A minibinder for a DUF6504 domain, one step at a time

The target is a DUF6504 domain-containing protein from the Cyanobacteriota/Melainabacteria group. DUF stands for "domain of unknown function".

Target sequence: MKVDAKIKVAVIFEKGQVLPRWFVWEDRKYDVRSINYTWSDYQGDEKITRFAVSDGSNSYELAFNSKQISWRLHKVYSSP

The site is mostly strand. Target residues Lys6 to Glu14 form its core, flanked by Arg21, Trp22, Val24, Arg28 and Lys29 on one side of the list and Ile69 to Trp71 on the other, with Lys15 and Asp27 in loops. It mixes greasy surface with many positive charges, plus negative ones at Glu14 and Asp27.

The binder is a 91-residue minibinder.

Starting design: MSKEEVKRELEKIAEKVAKLLKEGKSADEIFEESKKDMLELYARNGSKNEGQYNLIVRLPEKGRIYVMSGDFDDDDIDSELDFFKDFLKSL

Predicted structure:
Amino acid sequence: MKVDAKIKVAVIFEKGQVLPRWFVWEDRKYDVRSINYTWSDYQGDEKITRFAVSDGSNSYELAFNSKQISWRLHKVYSSP
Amino acid sequence: MSKEEVKRELEKIAEKVAKLLKEGKSADEIFEESKKDMLELYARNGSKNEGQYNLIVRLPEKGRIYVMSGDFDDDDIDSELDFFKDFLKSL
């Protein structure tokens, strides 16, 4: 399900890696238990780094805009 | 506050957090010593800077930078303070 919402994120930068640790969406906290896939694309001249993450129950696509230093929740993949 | 002033104030808060961590303070102690600084930032900003902001805590001895990406557009100050407290607990 496509969401495209602003989120608050706690993130670690370590050894050149961007590691989202948890985020808040609609006043709920979601722990990133795994980062399953990371890729990048561009929107115009702005690089977007995307993270397919899991909280142990559902999967999410987080999008990081490195020019604006901002985060969005792009997609939610929930189990029925 | 201008964008540059907000950035400067966030840098000051982050330096304080890093200092208190090095002194062995707990997350709860750091929160109690820093929450007034965060509240003053929110109050002085008002509605002037919109969108997300970044509190950047640099711990070079650990080779890590911890970033809290918060939201000036959140009208619930208690929610922002809870986010800050949880961030401190994760350091």
């Amino acid at each position: 399900m496509k969401v495209d919402a602003k989120i608050k994120v706690a993130v670690i930068f370590e050894k050149g890696q961007v590691l989202p640790r948890w985020f808040v969406w609609e006043d709920r906290k979601y722990d990133v238990r795994s980062i399953n896939y990371t890729w990048s694309d561009y929107q115009g001249d702005e690089k977007i780094t995307r993270f397919a993450v899991s909280d142990g129950s559902n999967s999410y696509e987080l999008a990081f805009n490195s020019k604006q230093i901002s985060w969005r929740l792009h997609k939610v993949y929930s189990s029925p | 506050m201008s964008k540059e002033e907000v950035k400067r104030e966030l840098e000051k808060i982050a330096e304080k957090v890093a200092k208190l961590l090095k002194e062995g303070k707990s997350a709860d102690e750091i929160f109690e010593e820093s929450k007034k600084d965060m509240l003053e930032l929110y109050a002085r900003n008002g509605s002037k800077n919109e969108g997300q902001y970044n509190l950047i805590v640099r711990l070079p001895e650990k080779g890590r930078i911890y970033v809290m990406s918060g939201d000036f557009d959140d009208d619930d100050i208690d929610s922002e303070l809870d986010f800050f407290k949880d961030f401190l607990k994760s350091l």

Its second strand pairs with the target through backbone hydrogen bonds from Ile65 to Phe13, Val67 to Val11 and Ser69 to Val9. Binder Arg64 forms a salt bridge with target Glu14, while Gln52 and Asn54 reach target backbone at Ile7, Trp71 and Ile69. Acidic loop residues face Lys6 and Lys8, and Phe83 on the third helix covers Lys8, Val9, Trp22 and Val24.

Every structure and every binding outcome here is computed; nothing has been measured. Each step tests mutations on the parent, the best design so far.

Step 1. What is the binding consequence of Gly63Ile + Arg64Glu + Ser69Asp, all on the pairing strand?
Result: Decline, and a large one by prediction, so the parent stays. Arg64 had paired with target Glu14 and Ser69 with the backbone of Val9; the variant has no reliable modelled placement. Glutamate at 64 would probably repel Glu14, though the three mutations can't be separated.

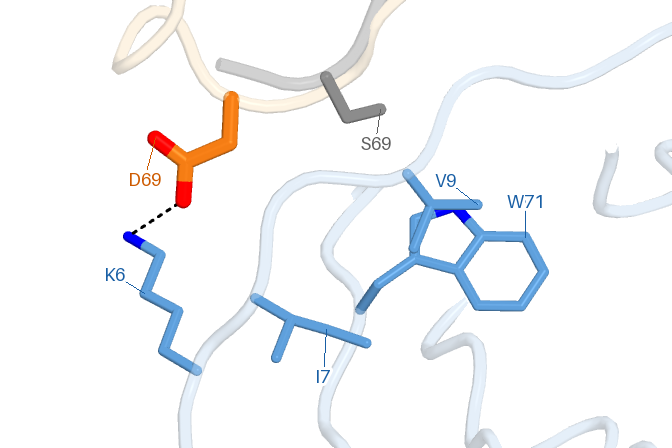
Binder mutation Ser69Asp near target Lys6, Ile7, Val9 and Trp71, with the old side chain in gray, the new one in orange and target residues in blue. Each close-up shows one of several predicted models, with close polar atoms joined by dashes; some don't hold up in repeat predictions, and the text doesn't count them.

Step 2. Does Phe83Met, on the third helix, raise binding?
Result: It doesn't; predicted binding is flat, and the parent stays. Phe83 covers target Lys8, Val9, Trp22 and Val24. Met83 keeps all but Val24, and nearby Ser79 gains a hydrogen bond to Lys8. One large nonpolar side chain seems able to stand in for another here.

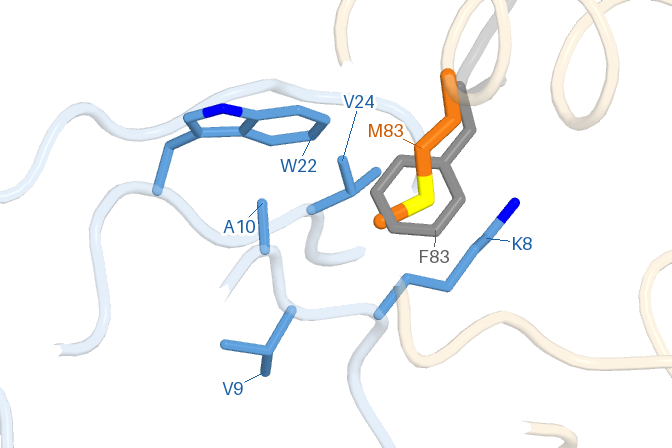
Binder mutation Phe83Met with target Lys8, Val9, Ala10, Trp22 and Val24.

Step 3. Is the Glu80Asp variant, also on the third helix, predicted to bind the target more strongly?
Result: Yes, it appears to bind more strongly, and it becomes the new parent. Both side chains form a salt bridge with target Lys8, but the shorter aspartate makes less contact with it, and Asp71 also loses some contact there. The charge pair survives; the contacts don't show why shorter is better.

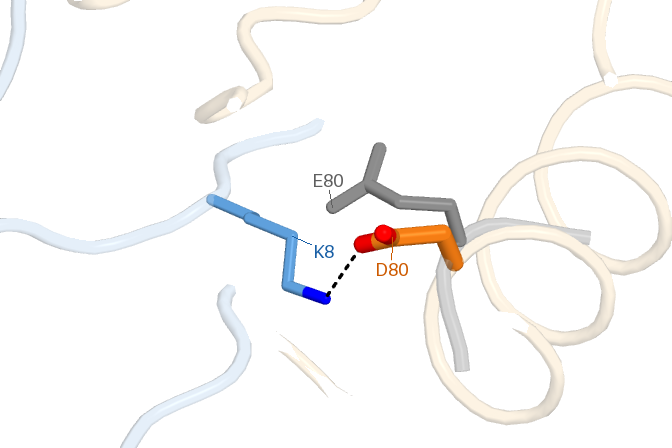
Binder mutation Glu80Asp beside target Lys8.

Step 4. Does Lys62Arg + Gly63His + Ile65Met, at the start of the pairing strand, strengthen or weaken the complex with the target?
Result: The prediction is that it weakens it greatly, and the parent stays. Ile65 had paired with the backbone of target Phe13, with Lys62 and Gly63 only lightly in contact nearby. The variant can't be placed with confidence. Histidine is far bulkier than glycine, which may disturb the strand.

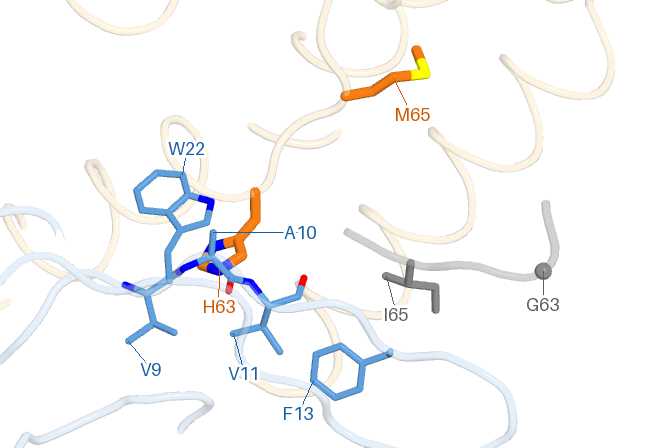
Binder mutations Gly63His and Ile65Met, laid onto the earlier design's pose, with target Val9, Ala10, Val11, Phe13 and Trp22.

Step 5. What happens to binding of the target when the binder carries Gln52Tyr + Gly63His + Phe87Trp, spread over a loop, the pairing strand and the third helix?
Result: Binding probably deteriorates, by a wide margin, and the parent stays. Gln52 had held the backbone of target Ile7 and Trp71, while Gly63 and Phe87 made only light contact. Again the model gives no trustworthy placement. Bulk at position 63 is a possible cause, but the other two changes may share it.

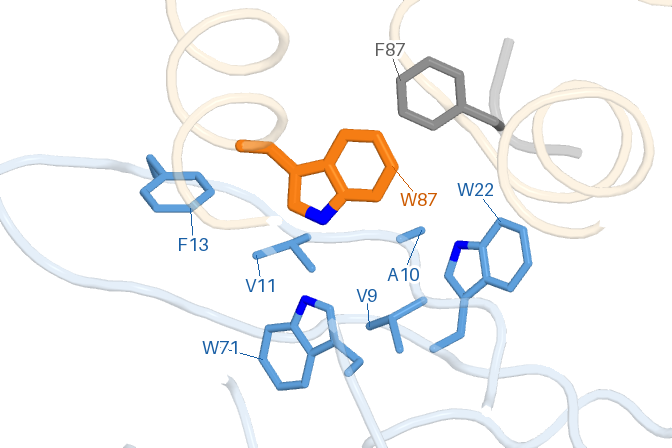
Binder mutation Phe87Trp, laid onto the earlier design's pose, with target Val9, Ala10, Val11, Phe13, Trp22 and Trp71.

Step 6. Is the Met68Tyr variant, changed on the pairing strand, an improvement over the parent for binding the target?
Result: No, it's predicted to be on par, and the parent stays. Met68 only grazes target Val9, whereas Tyr68 rests against Trp22. Phe83 meanwhile leaves Lys8 and Val9 and moves onto Asp27. The gain of one aromatic contact may be offset by that shift.

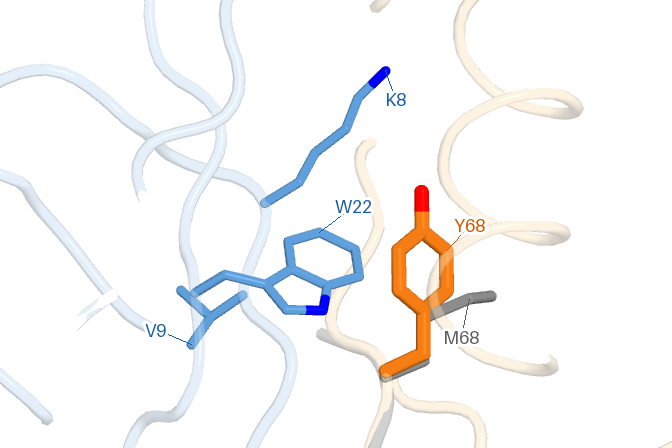
Binder mutation Met68Tyr with target Lys8, Val9 and Trp22.

Step 7. What is the binding consequence of Gln52Ala + Val67Phe + Asp86Glu, in a loop, the pairing strand and the third helix?
Result: Decline, predicted to be large; the parent stays. Ala52 loses the hydrogen bonds to the backbone of target Ile7 and Trp71. Phe67 keeps its backbone pairing with Val11, and Glu86 even gains a salt bridge with Lys29. Alanine's lack of a polar side chain group is a likely contributor.

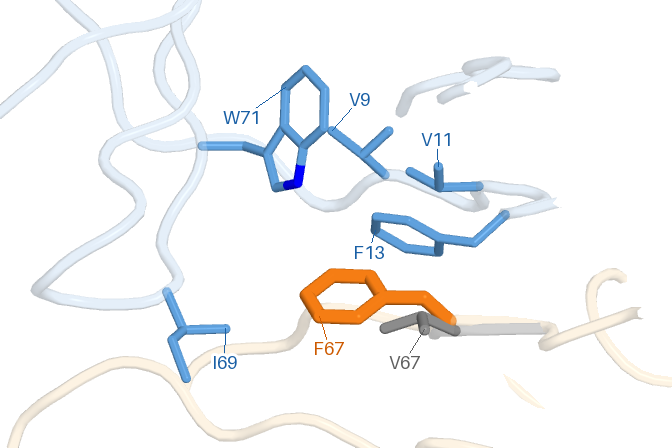
Binder mutation Val67Phe with target Val9, Val11, Phe13, Ile69 and Trp71.

Step 8. Does Arg64Glu + Ile65Lys + Phe83Tyr, two strand changes and one on the third helix, raise binding?
Result: It doesn't; the prediction is that it lowers it a great deal, and the parent stays. Position 64 goes from a salt bridge with target Glu14 to a like charge beside it. Lys65 keeps the backbone pairing with Phe13, and Tyr83 keeps most of its contacts. The reversed charge is the most plausible culprit, though not isolated.

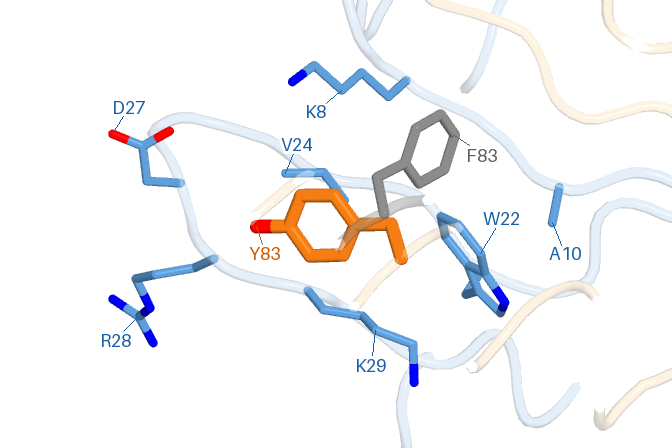
Binder mutation Phe83Tyr with target Lys8, Ala10, Trp22, Val24, Asp27, Arg28 and Lys29.

Step 9. Is the Ser79Asn + Asp80Gln + Asp86Trp variant, changed along the third helix, predicted to bind the target more strongly?
Result: No, it appears to bind much more weakly, and the parent stays. Asn79 loses a hydrogen bond to target Asp27, and Gln80 loses the salt bridge with Lys8. Trp86 adds contact with Lys29 while keeping Trp22. Uncharged glutamine can't replace aspartate's charge pairing, which may be part of the loss.

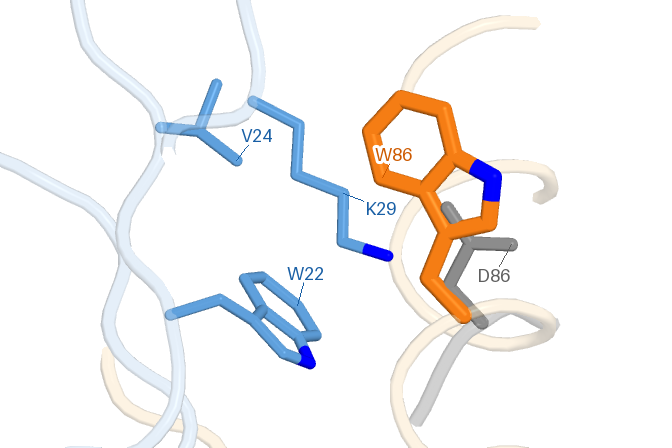
Binder mutation Asp86Trp with target Trp22, Val24 and Lys29.

Step 10. Does Arg64Ser + Ile65Gly + Val67Ala, all on the pairing strand, strengthen or weaken the complex with the target?
Result: It weakens it, and by a lot, according to the prediction; the parent stays. Backbone pairing with target Phe13 and Val11 persists, but Ser64 loses the salt bridge with Glu14. All three side chains shrink, so backbone pairing alone is probably not enough.

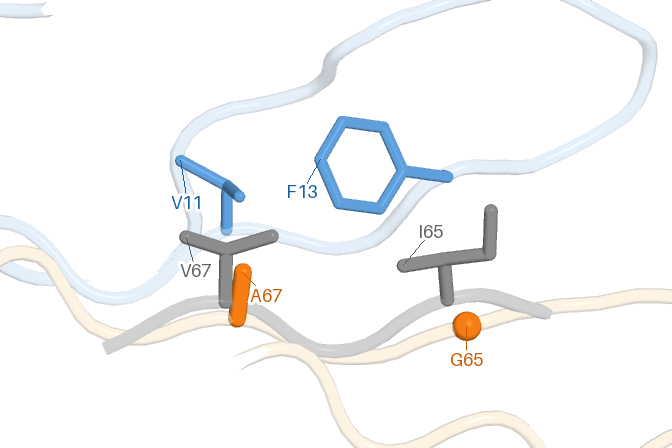
Binder mutations Val67Ala and Ile65Gly with target Val11 and Phe13.

Step 11. What happens to binding of the target when the binder carries Arg44Lys + Met68Tyr + Leu91Ile, on the second helix, the pairing strand and the final loop?
Result: Binding probably improves, and this becomes the new parent. Tyr68 again rests against target Trp22, and Asp86 gains a salt bridge with Lys29. Positions 44 and 91 have no steady target contact before or after. Met68Tyr alone was level on this same parent, so the contacts don't settle where the gain comes from.

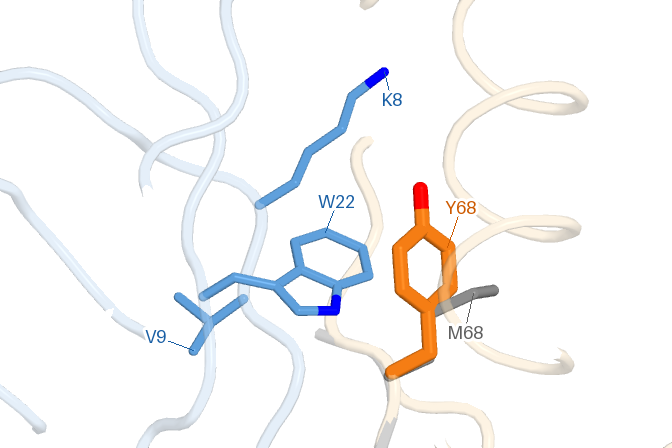
Binder mutation Met68Tyr with target Lys8, Val9 and Trp22.

Step 12. Is the Arg64His + Tyr66Phe + Asp73Val variant, with two strand changes and one in a loop, an improvement over the parent for binding the target?
Result: No, it's a predicted step backward, and the parent stays. His64 swaps the salt bridge with target Glu14 for a hydrogen bond, Phe66 still covers Ile12, and Val73 gives up a salt bridge with Lys6. Weaker charge pairing at Glu14 may contribute.

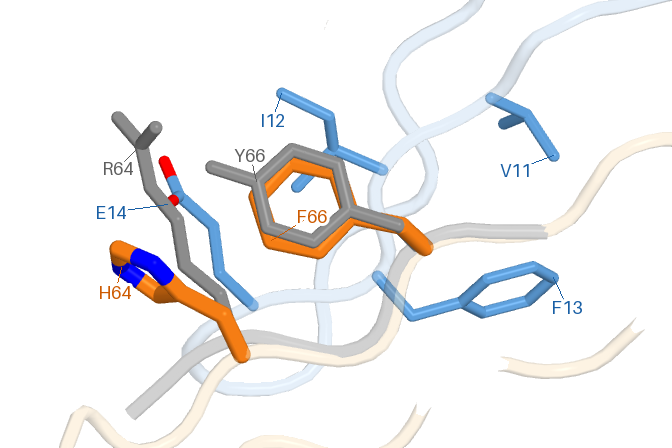
Binder mutations Arg64His and Tyr66Phe with target Val11, Ile12, Phe13 and Glu14.

Step 13. What is the binding consequence of Arg64Lys + Tyr68Trp + Asp74Asn, two on the strand and one in a loop?
Result: Decline, again by prediction, and the parent stays. Trp68 touches more of the target than Tyr68 did, adding Lys8, Val9 and Ala10 to Trp22. But Lys64 has no salt bridge with Glu14, and Asn74 loses one with Lys8. Extra aromatic contact evidently doesn't make up for what else changes, perhaps those lost charge pairs.

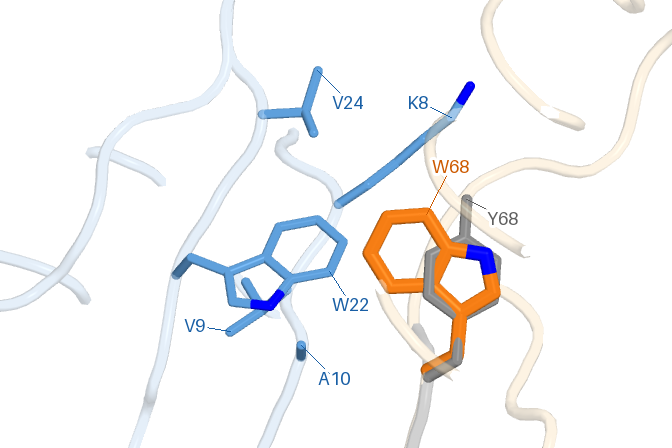
Binder mutation Tyr68Trp with target Lys8, Val9, Ala10, Trp22 and Val24.

Step 14. Does Lys62Ser + Ile65Val + Phe83Leu, around the pairing strand and on the third helix, raise binding?
Result: It doesn't; it's predicted to lower it, and the parent stays. Val65 keeps the backbone pairing with target Phe13. Leu83 trades Asp27 for Lys8 and Trp22, while Ser79 loses its hydrogen bond to Asp27 and Phe87 its contact with Trp22. Those side losses may matter, but no single mutation can be blamed.

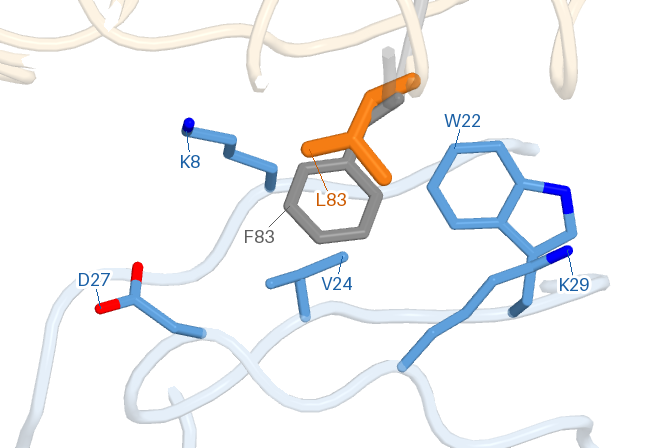
Binder mutation Phe83Leu with target Lys8, Trp22, Val24, Asp27 and Lys29.

Step 15. Is the Lys22Glu + Ala43Lys + Leu59Asp variant, changed on the first two helices and the first strand, predicted to bind the target more strongly?
Result: Yes, it appears to bind more strongly, and it becomes the new parent. None of the three positions steadily touches the target, before or after. Tyr68 gains contact with target Lys8, while Asp71 and Asp73 lose salt bridges with Lys6. The contacts don't explain the gain.

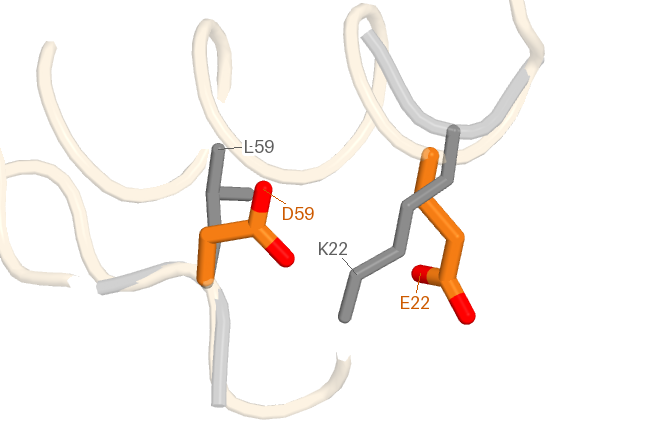
Binder mutations Lys22Glu and Leu59Asp, with no target residue close enough to be drawn.

Step 16. Does Gln52Val + Tyr68Val + Phe83Leu, in a loop, the pairing strand and the third helix, strengthen or weaken the complex with the target?
Result: By prediction it weakens it severely, and the parent stays. Val52 loses the hydrogen bonds to the backbone of target Ile7 and Trp71, and Val68 gives up Tyr68's contact with Lys8 and Trp22. A nonpolar side chain can't replace glutamine's hydrogen bonds, a likely part of the drop.

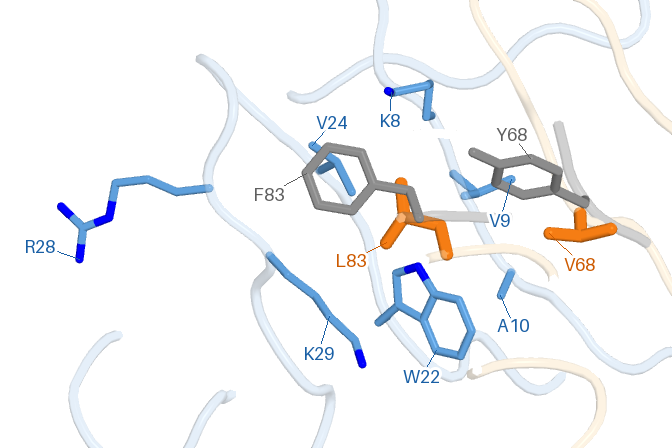
Binder mutations Phe83Leu and Tyr68Val with target Lys8, Val9, Ala10, Trp22, Val24, Arg28 and Lys29.

Step 17. What happens to binding of the target when the binder carries Asp86Ala, on the third helix?
Result: Binding probably stays level, and the parent stays. Asp86 touches target Trp22 and Lys29 and forms a salt bridge with Lys29. Ala86 keeps the touch and loses the salt bridge, which therefore seems to add little here.

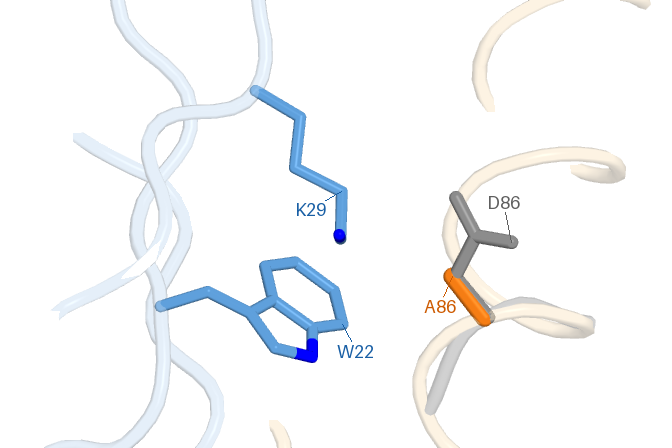
Binder mutation Asp86Ala with target Trp22 and Lys29.

Step 18. Is the Ile65Phe + Phe87Lys + Ser90Asp variant, with one strand change and two on the third helix, an improvement over the parent for binding the target?
Result: No, it's a large step backward in the prediction, and the parent stays. Ile65 had paired with the backbone of target Phe13, while Phe87 and Ser90 both met Trp22. The variant's position on the target is too uncertain to read. Swapping aromatic Phe87 for a charged lysine may cost contact with Trp22.

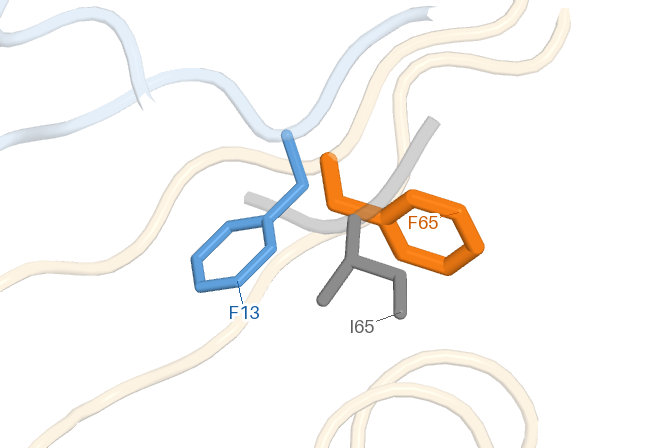
Binder mutation Ile65Phe with target Phe13.

Step 19. What is the binding consequence of Asn54Ala + Val67Met + Phe87Met, on the two strands and the third helix?
Result: Decline, as predicted, and the parent stays. Ala54 loses a hydrogen bond to the backbone of target Ile69, which its side chain can't make. Met67 keeps its pairing with Val11 and touches more of the target, and Met87 still covers Trp22. The lost hydrogen bond is a plausible contributor.

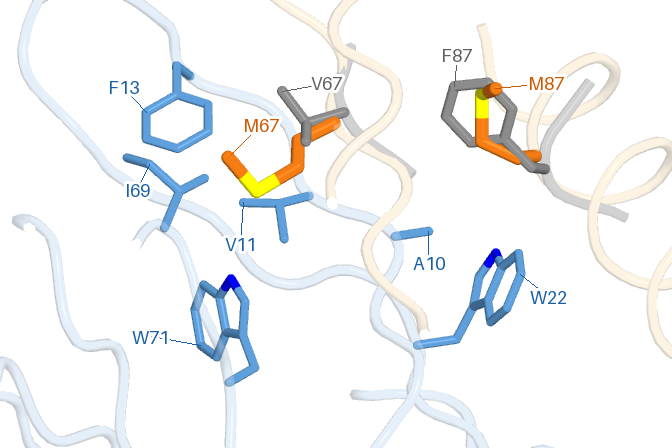
Binder mutations Val67Met and Phe87Met with target Ala10, Val11, Phe13, Trp22, Ile69 and Trp71.

The best design is therefore the parent from step 15, carrying Glu80Asp + Arg44Lys + Met68Tyr + Leu91Ile + Lys22Glu + Ala43Lys + Leu59Asp. It is predicted to bind far better than the starting design, with a confidently modelled interface.

Final design: MSKEEVKRELEKIAEKVAKLLEEGKSADEIFEESKKDMLELYKKNGSKNEGQYNLIVRDPEKGRIYVYSGDFDDDDIDSDLDFFKDFLKSI

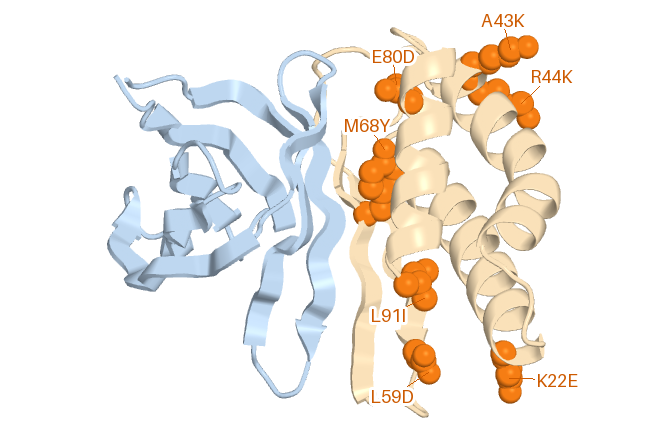
The whole final complex, with the target in pale blue, the binder in pale orange and the side chains that differ from the start as orange spheres.

What does this target want from a binder? The predictions favor a strand that pairs with target Val9, Val11 and Phe13, with its side chains left largely alone. Ile65 and Val67 were changed only in combinations, and all of those declined, even where the pairing survived. Gly63 is best left as glycine: every combination that replaced it lost a reliable placement.

Around that strand, position 64 favors arginine, facing Glu14. Glutamate, serine, histidine and lysine all came in losing combinations, and none kept the salt bridge. Position 52 favors glutamine, whose side chain holds the backbone of Ile7 and Trp71; Asn54 does similar work at Ile69, though only one combination tested it.

On the third helix, position 80 favors a short acid facing Lys8, the one gain here that a single mutation isolates. Position 83 wants a large nonpolar side chain: methionine matched phenylalanine, while leucine and tyrosine appeared only in losing combinations. Phe87 is best kept against Trp22, with the same caution about combined changes. Position 86 is tolerant, since alanine was level with aspartate. At 68, tyrosine is level alone and part of a winning combination.

What to avoid is negative charge near Glu14, the loss of polar side chains that hold target backbone, and the assumption that more contact means better binding. Mutations far from the interface also deserve testing, since one winning combination touched the target nowhere, for reasons the contacts leave open.